# A minibinder for the catalytic domain of XerC

The target is the tyrosine recombinase domain of XerC from Pelotomaculum thermopropionicum: RLPRFLYEDEAKELVEAPDTKQPLGMRDRALLETLYAGGLRISELVLLDLGDLDISSGYIRVTGKRARERLVPLGSMAVEALQAYLAKARPRLMANSVAKKINNALFLNCRGERLSARGIRKILDKYVEKVSLERKISPHTLRHSFATHLLNAGADLRSVQELMGHVRLSSTQVYTHVTGERLKKVYR

The starting binder has 68 residues: MDPEIVADMLENIKFLWPDMEPEVLRRLASLSDDPEELRRALERRARETDDPDLKEALEDIIRILFGR

The two are predicted to dock like this:
């Protein structure tokens, strides 16, 4: 019963707004593409580590409530944005880190630390303002358009997950096969 | 719709846009056929999160939807 939305192109414009000539712009593009794919809670997005991303298969592994895992598919645009971020931007952000310890967070702030939930909100607000000025679209309309997209994408992903659960594609057999052969990780 | 999916949607939207109109949140909540399970899911999330901004958003959702 979601309202019909007139501004789906505006949600895509938000995702495409970051200036990918800059390291933070590459980070922002990858972040927004990942969020745009749907199916992630903000709290889950914040906690993503490099090991949760299977770029070659186009999935993110998310550990949800009661340690249940699910796979969230990424579109080709999200994969491309993440590849660029990981190759060109993330190492530069890591170089700014004061801590000498290994930081496994997927998304980093300008100091090379794990990007916070509040940081994600600030990033989104920045691009709402930018697109609003450039396209003469009210910030309210842009936020509603993006919120609507997240709702629709989340609902669609859950329908796929229910179908996959019906055939047990989310079962240990399916995930163990993919995980065991593709990730080559002794741990987990 | 599964109350956990509806709770995910509510959490994201209220957190990202704290000023989102209560009517939007109520429309989202109506997608759940089990308002008591939805309330329990939101309350559990509010208890479990260490992020004060997320906790505030979840508490606001509960107040708007369930009458405090």
């Amino acid at each position: 019963r979601l309202p019909r939305f007139l501004y789906e192109d505006e949600a895509k414009e938000l995702v495409e707004a970051p200036d990918t000539k800059q390291p933070l712009g590459m980070r922002d593009r990858a972040l927004l593409e990942t969020l745009y794919a749907g199916g992630l809670r903000i709290s889950e997005l914040v906690l993503l580590d490099l090991g949760d991303l299977d770029i070659s298969s186009g999935y993110i592994r998310v550990t949800g409530k009661r340690a249940r895992e699910r796979l969230v598919p990424l579109g080709s645009m999200a994969v491309e944005a993440l590849q660029a971020y990981l190759a060109k931007a993330r190492p530069r952000l890591m170089a700014n880190s004061v801590a000498k310890k290994i930081n496994n967070a997927l998304f980093l702030n300008c100091r090379g630390e794990r990007l916070s939930a509040r940081g994600i909100r600030k990033i989104l607000d920045k691009y709402v303002e930018k697109v609003s000025l450039e396209r003469k679209i009210s910030p309210h309309t842009l936020r509603h358009s993006f919120a609507t997209h997240l709702l629709n994408a989340g609902a669609d992903l859950r329908s796929v997950q229910e179908l996959m659960g019906h055939v047990r594609l989310s079962s240990t057999q399916v995930y163990t096969h993919v995980t065991g052969e593709r990730l080559k990780k002794v741990y987990r | 719709m599964d109350p956990e999916i509806v709770a995910d949607m509510l959490e994201n939207i209220k957190f990202l846009w704290p000023d989102m109109e209560p009517e939007v949140l109520r429309r989202l909540a109506s997608l759940s056929d089990d308002p008591e399970e939805l309330r329990r899911a939101l309350e559990r999330r509010a208890r479990e999160t260490d992020d004060p901004d997320l906790k505030e958003a979840l508490e606001d959702i509960i107040r708007i939807l369930f009458g405090r």

The site combines a largely nonpolar helical patch (target A147, L150, L151, G154 and A155) with a second surface around I42 and L124. Target R41, R118, R121 and R158 add positive charge, and H140 and H144 lie to one side. The binder's first helix covers much of this site, with M9 and I13 on the patch, F15 and L16 against target I42, and D8 and E11 paired with target R41.

All structures and outcomes here are model predictions, untested by experiment. Each mutant is built on, and compared with, the best design so far, called the template. Mutations always refer to the binder.

Mutant 1. M9F/T49E is predicted to bind far worse. M9 lies against target L151, G154 and A155, while T49 sits in a loop with no lasting contact. Phenylalanine keeps position 9 nonpolar but is more rigid, and glutamate adds a charge. The mutant cannot be placed reliably on the target, so there are no new contacts to explain the loss.

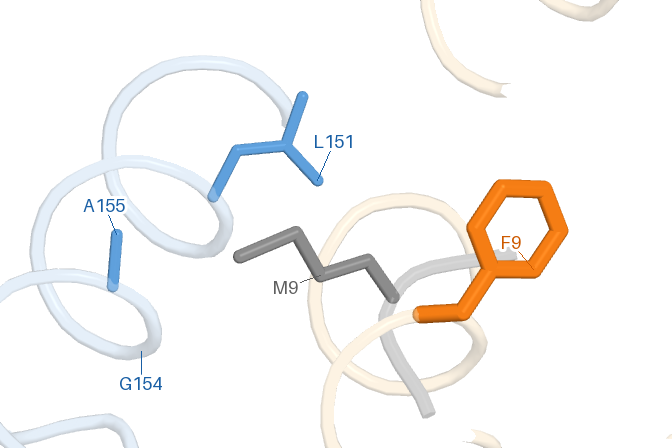
M9F near target L151, G154 and A155, with the mutant laid onto the earlier pose; close-ups show old side chains in gray, new ones in orange and target residues in blue. Each close-up shows one of several predicted models, with close polar atoms joined by dashes; the text goes by what most predictions agree on, which may be fewer bonds.

Mutant 2. M9Y/R27M ranks far lower, again with an uncertain binding mode. Tyrosine brings a ring and a hydroxyl to the nonpolar patch, where a buried hydroxyl would need a partner. R27, in helix 2, has no steady target contact, but replacing it could affect the binder itself. Either change may be responsible.

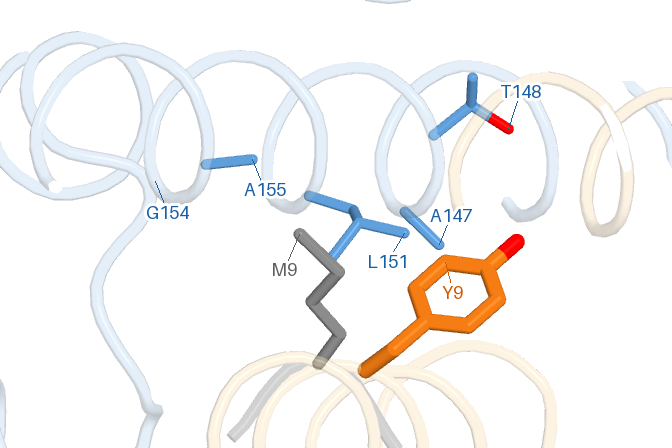
M9Y beside target A147, T148, L151, G154 and A155.

Mutant 3. I13V/F15H/D53N is computed to be strongly unfavorable. In the template, I13 touches target A147 and L151, F15 rests against I42, A117 and R121, and D53 in helix 4 forms a salt bridge with R118. The mutant has no dependable pose. Shortening one side chain, making another polar and neutralizing the third could each contribute.

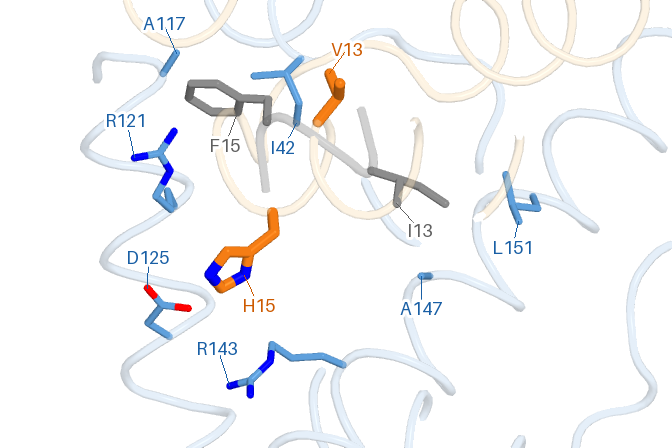
F15H and I13V laid onto the earlier pose, with target I42, A117, R121, D125, R143, A147 and L151.

Mutant 4. With I5W/R45Y, predicted affinity decreases sharply. I5, early in helix 1, leans on target R158, and R45 in helix 3 lies near the like charge of target R41. Removing that repulsion should help in principle, so the bulk of either new ring may be the problem, but no trustworthy pose is available to check this.

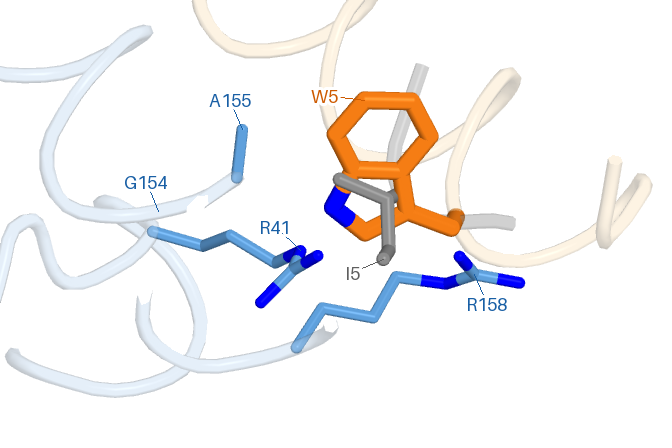
I5W with target R41, G154, A155 and R158.

Mutant 5. M9F/L28F/L31S ranks higher and becomes the template. F9 keeps target L151 and trades G154 and A155 for A147 and L150. In helix 2, L28 touched only L151, whereas F28 also reaches H144, A147 and T148. S31 gives up leucine's contact with target L2 and just grazes L151. Elsewhere, binder M1 meets target L151, and binder W17 gains a hydrogen bond to D125. Broader coverage of the target helix plausibly helps. M9F also appeared in mutant 1, so its effect cannot be judged apart from the accompanying mutations.

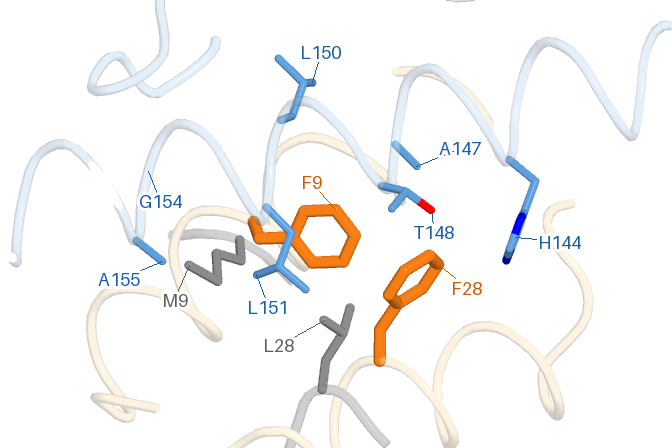
M9F and L28F with target H144, A147, T148, L150, L151, G154 and A155.

Mutant 6. E4R/N12S/L16V is predicted to bind worse. N12 hydrogen-bonds to the backbone of both target L40 and I42, while the shorter serine keeps only the bond to I42 and loses contact with R41. V16 leaves I42 for target I120 and R121, retaining L124. Position 4, previously almost clear of the target, now puts a positive charge near R158. Weaker anchoring and added repulsion are both reasonable explanations.

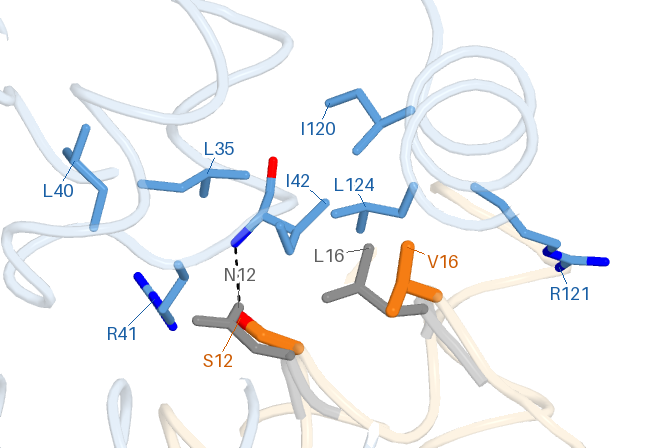
L16V and N12S with target L35, L40, R41, I42, I120, R121 and L124.

Mutant 7. D8E/E21K ranks much lower. D8 rests against target R41, and the longer glutamate adds salt bridges to R41 and R158, though it also approaches target E44. Loop position 21 only brushes target H140, before and after its charge is reversed. These contacts do not readily explain so large a loss, and they show that extra salt bridges are no guarantee of improvement.

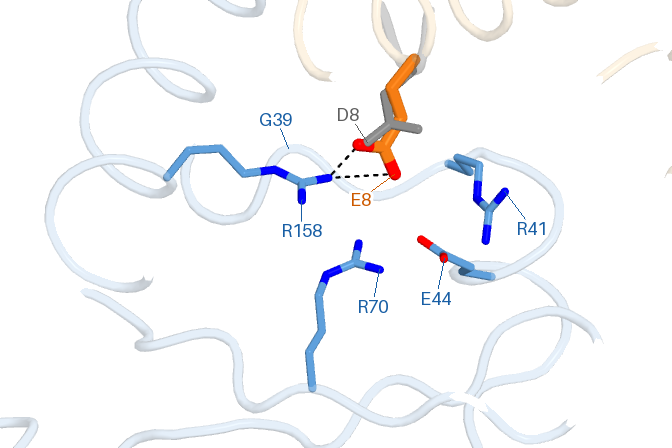
D8E with target G39, R41, E44, R70 and R158.

Mutant 8. F9M/S31L leaves predicted affinity about unchanged, and the template stays. M9 keeps only target L151 of the phenylalanine's partners, L31 lightly touches target R1 and L151, and binder F28 loses H144. This mutant differs from the starting design by L28F alone, which suggests that F28 supplied most of the gain in mutant 5.

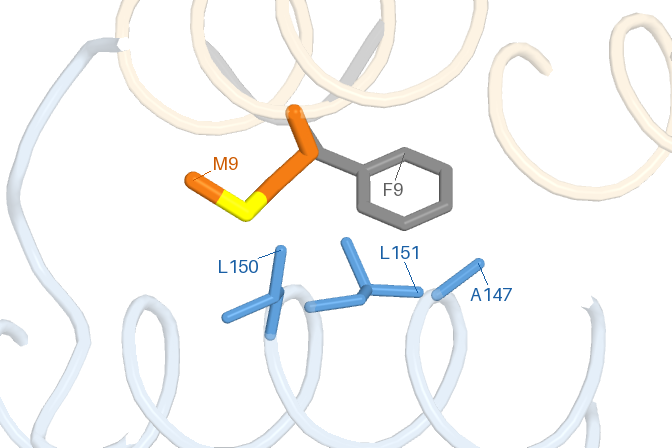
F9M with target A147, L150 and L151.

Mutant 9. I13L/V24Q is computed to be unfavorable. Position 13 touches target A147 with either isomer. In helix 2, V24 lay against target H144, whereas Q24 contacts H140 and hydrogen-bonds to it. Binder W17 also loses its contact with target L124. The new polar bond may not repay the lost packing, although leucine's different shape could matter too.

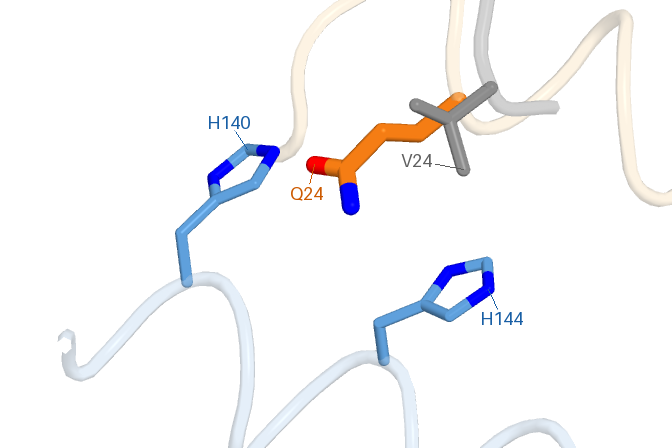
V24Q with target H140 and H144.

Mutant 10. With F9W/T49E, predicted affinity increases, and both mutations enter the template. W9 retains target A147, L150 and L151 and adds a hydrogen bond to the A147 backbone, something the indole NH can offer and phenylalanine cannot. E49 only skims target K65, so tryptophan is the likelier contributor, though it is not tested alone. Binder L54 gains contact with target S43, binder R44 approaches the like-charged R66, and binder F28 loses H144 and T148.

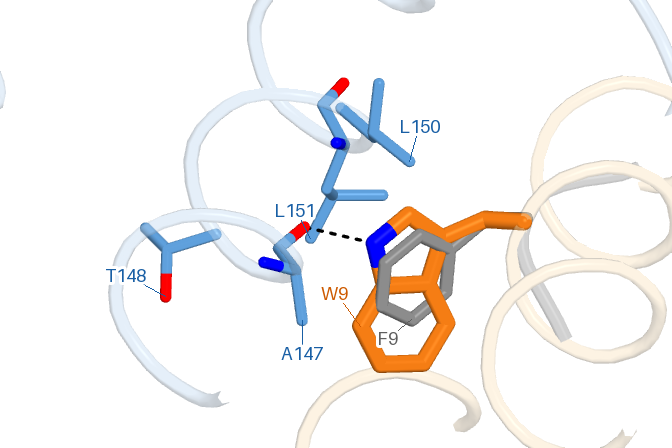
F9W with target A147, T148, L150 and L151.

Mutant 11. E48Y/D53W is predicted to bind much worse. D53 had a salt bridge with target R118, and E48 in helix 3 lay at the fringe of K65 and R66. Neither aromatic replacement makes a lasting contact. The binder shifts, and its W17 loses both target L124 and the hydrogen bond to D125. The two acids, particularly D53, may help hold the binder in place on this basic surface.

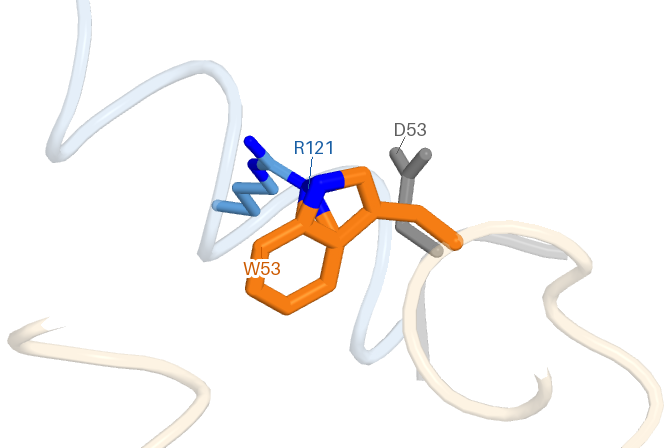
D53W near target R121, with the old binder laid onto the new pose.

Mutant 12. E11P/F15Y/E48Y ranks far lower and cannot be positioned with confidence. Proline removes the salt bridge from E11 to target R41 and is likely to distort helix 1. Tyrosine adds a hydroxyl to the ring that lay against target I42, A117 and R121, and E48Y again removes a peripheral acid. With proline present, this says little about tyrosine at 15.

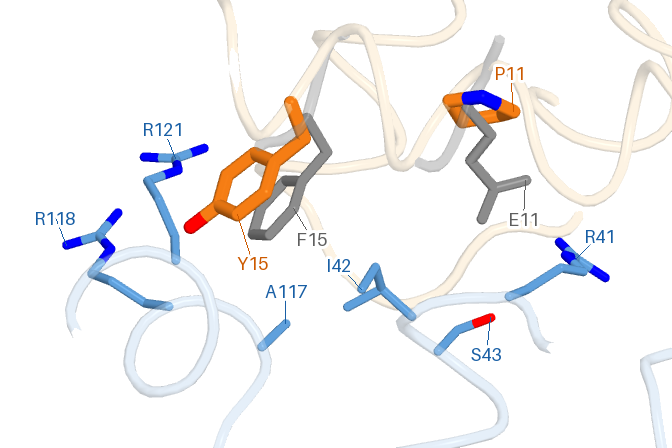
F15Y and E11P laid onto the earlier pose, with target R41, I42, S43, A117, R118 and R121.

Mutant 13. F15A/F28K is computed to be highly unfavorable, with no clear binding mode. Alanine removes the ring that spans target I42, A117 and R121. Lysine puts a charge where F28 touched the nonpolar target L151. Both could be costly, and their effects cannot be separated.

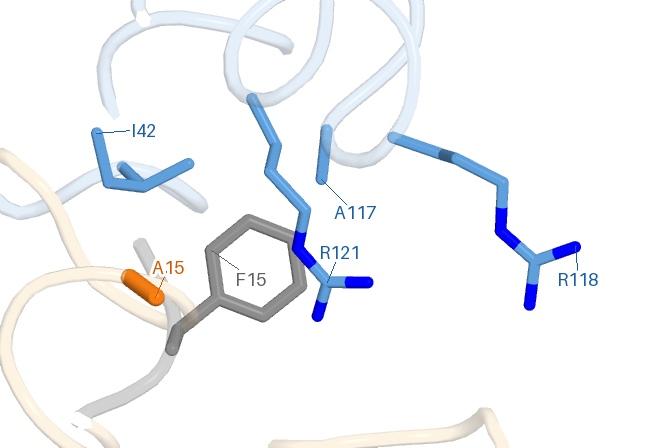
F15A laid onto the earlier pose, with target I42, A117, R118 and R121.

Mutant 14. F28A/I61V is predicted to bind far better and becomes the template. A28 gives up the contact with target L151, and position 61 in helix 4 has no steady target contact with either residue, so the contacts do not explain the gain. One possibility is that F28, useful beside a smaller residue at 9, crowds the patch once W9 is present. I61V might instead improve the binder's own packing. Since the ring at 28 is dispensable here, mutant 13 probably suffered from the lysine or from losing F15.

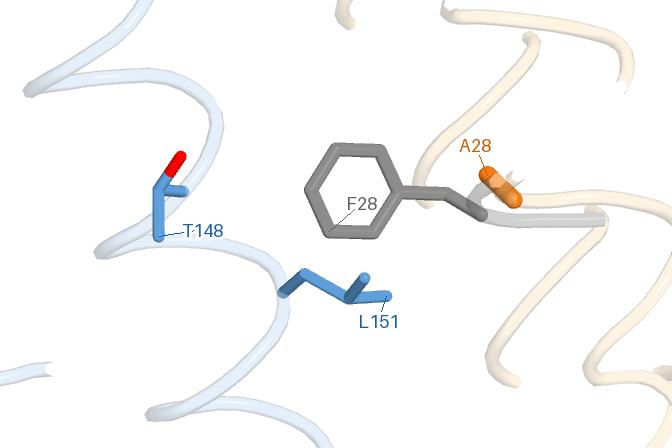
F28A with target T148 and L151.

Mutant 15. With E11K/L16M, predicted affinity decreases steeply, and no reliable pose emerges. Lysine replaces the acidic partner of target R41 with a like charge. Methionine puts a flexible, unbranched chain where L16 fitted against target I42, R121 and L124. Repulsion is the simpler explanation, but poorer packing may contribute.

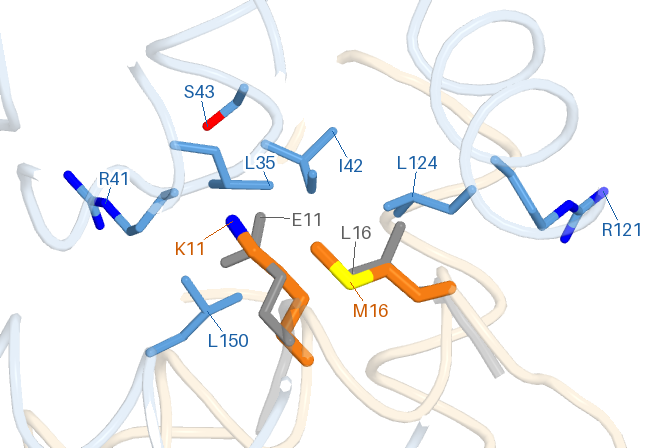
L16M and E11K with target L35, R41, I42, S43, R121, L124 and L150.

The best design is mutant 14, which carries M9W/L28A/L31S/T49E/I61V relative to the start. It ranks far higher than the starting design, and its interface is predicted with confidence: MDPEIVADWLENIKFLWPDMEPEVLRRAASSSDDPEELRRALERRAREEDDPDLKEALEDVIRILFGR

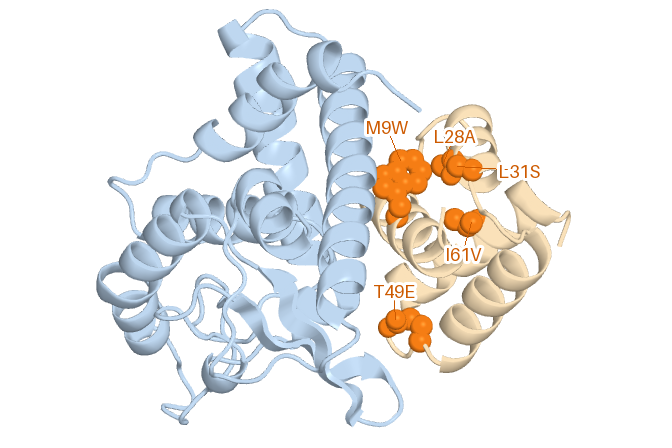
The final complex, with the target in pale blue, the binder in pale orange and side chains that differ from the start as orange spheres.

Against this target, the predictions favor an interface carried by helix 1 and the following loop. Tryptophan at 9 covers target A147, L150 and L151 and hydrogen-bonds to the backbone, with I13 alongside. With W9 present, a small residue at 28 is favored, at least together with V61. The nonpolar F15 and L16 cover target I42 and R121, while N12 has the reach to bond to the backbone of both L40 and I42. W17, never mutated, lies against target L124, R143 and F146 and hydrogen-bonds to D125.

Around this core, the favored design pairs acids with the target's arginines: D2 with R158, D8 and E11 with R41, and D53 with R118. Binder E21 hydrogen-bonds to target H140 and H144. The predictions argue against reversing the charge at 4, 11 or 21, putting proline in helix 1, shortening N12, replacing F15 or L16, and placing bulky rings at 5, 48 or 53. Each warning comes from mutations made in combination, so none is established for a single position.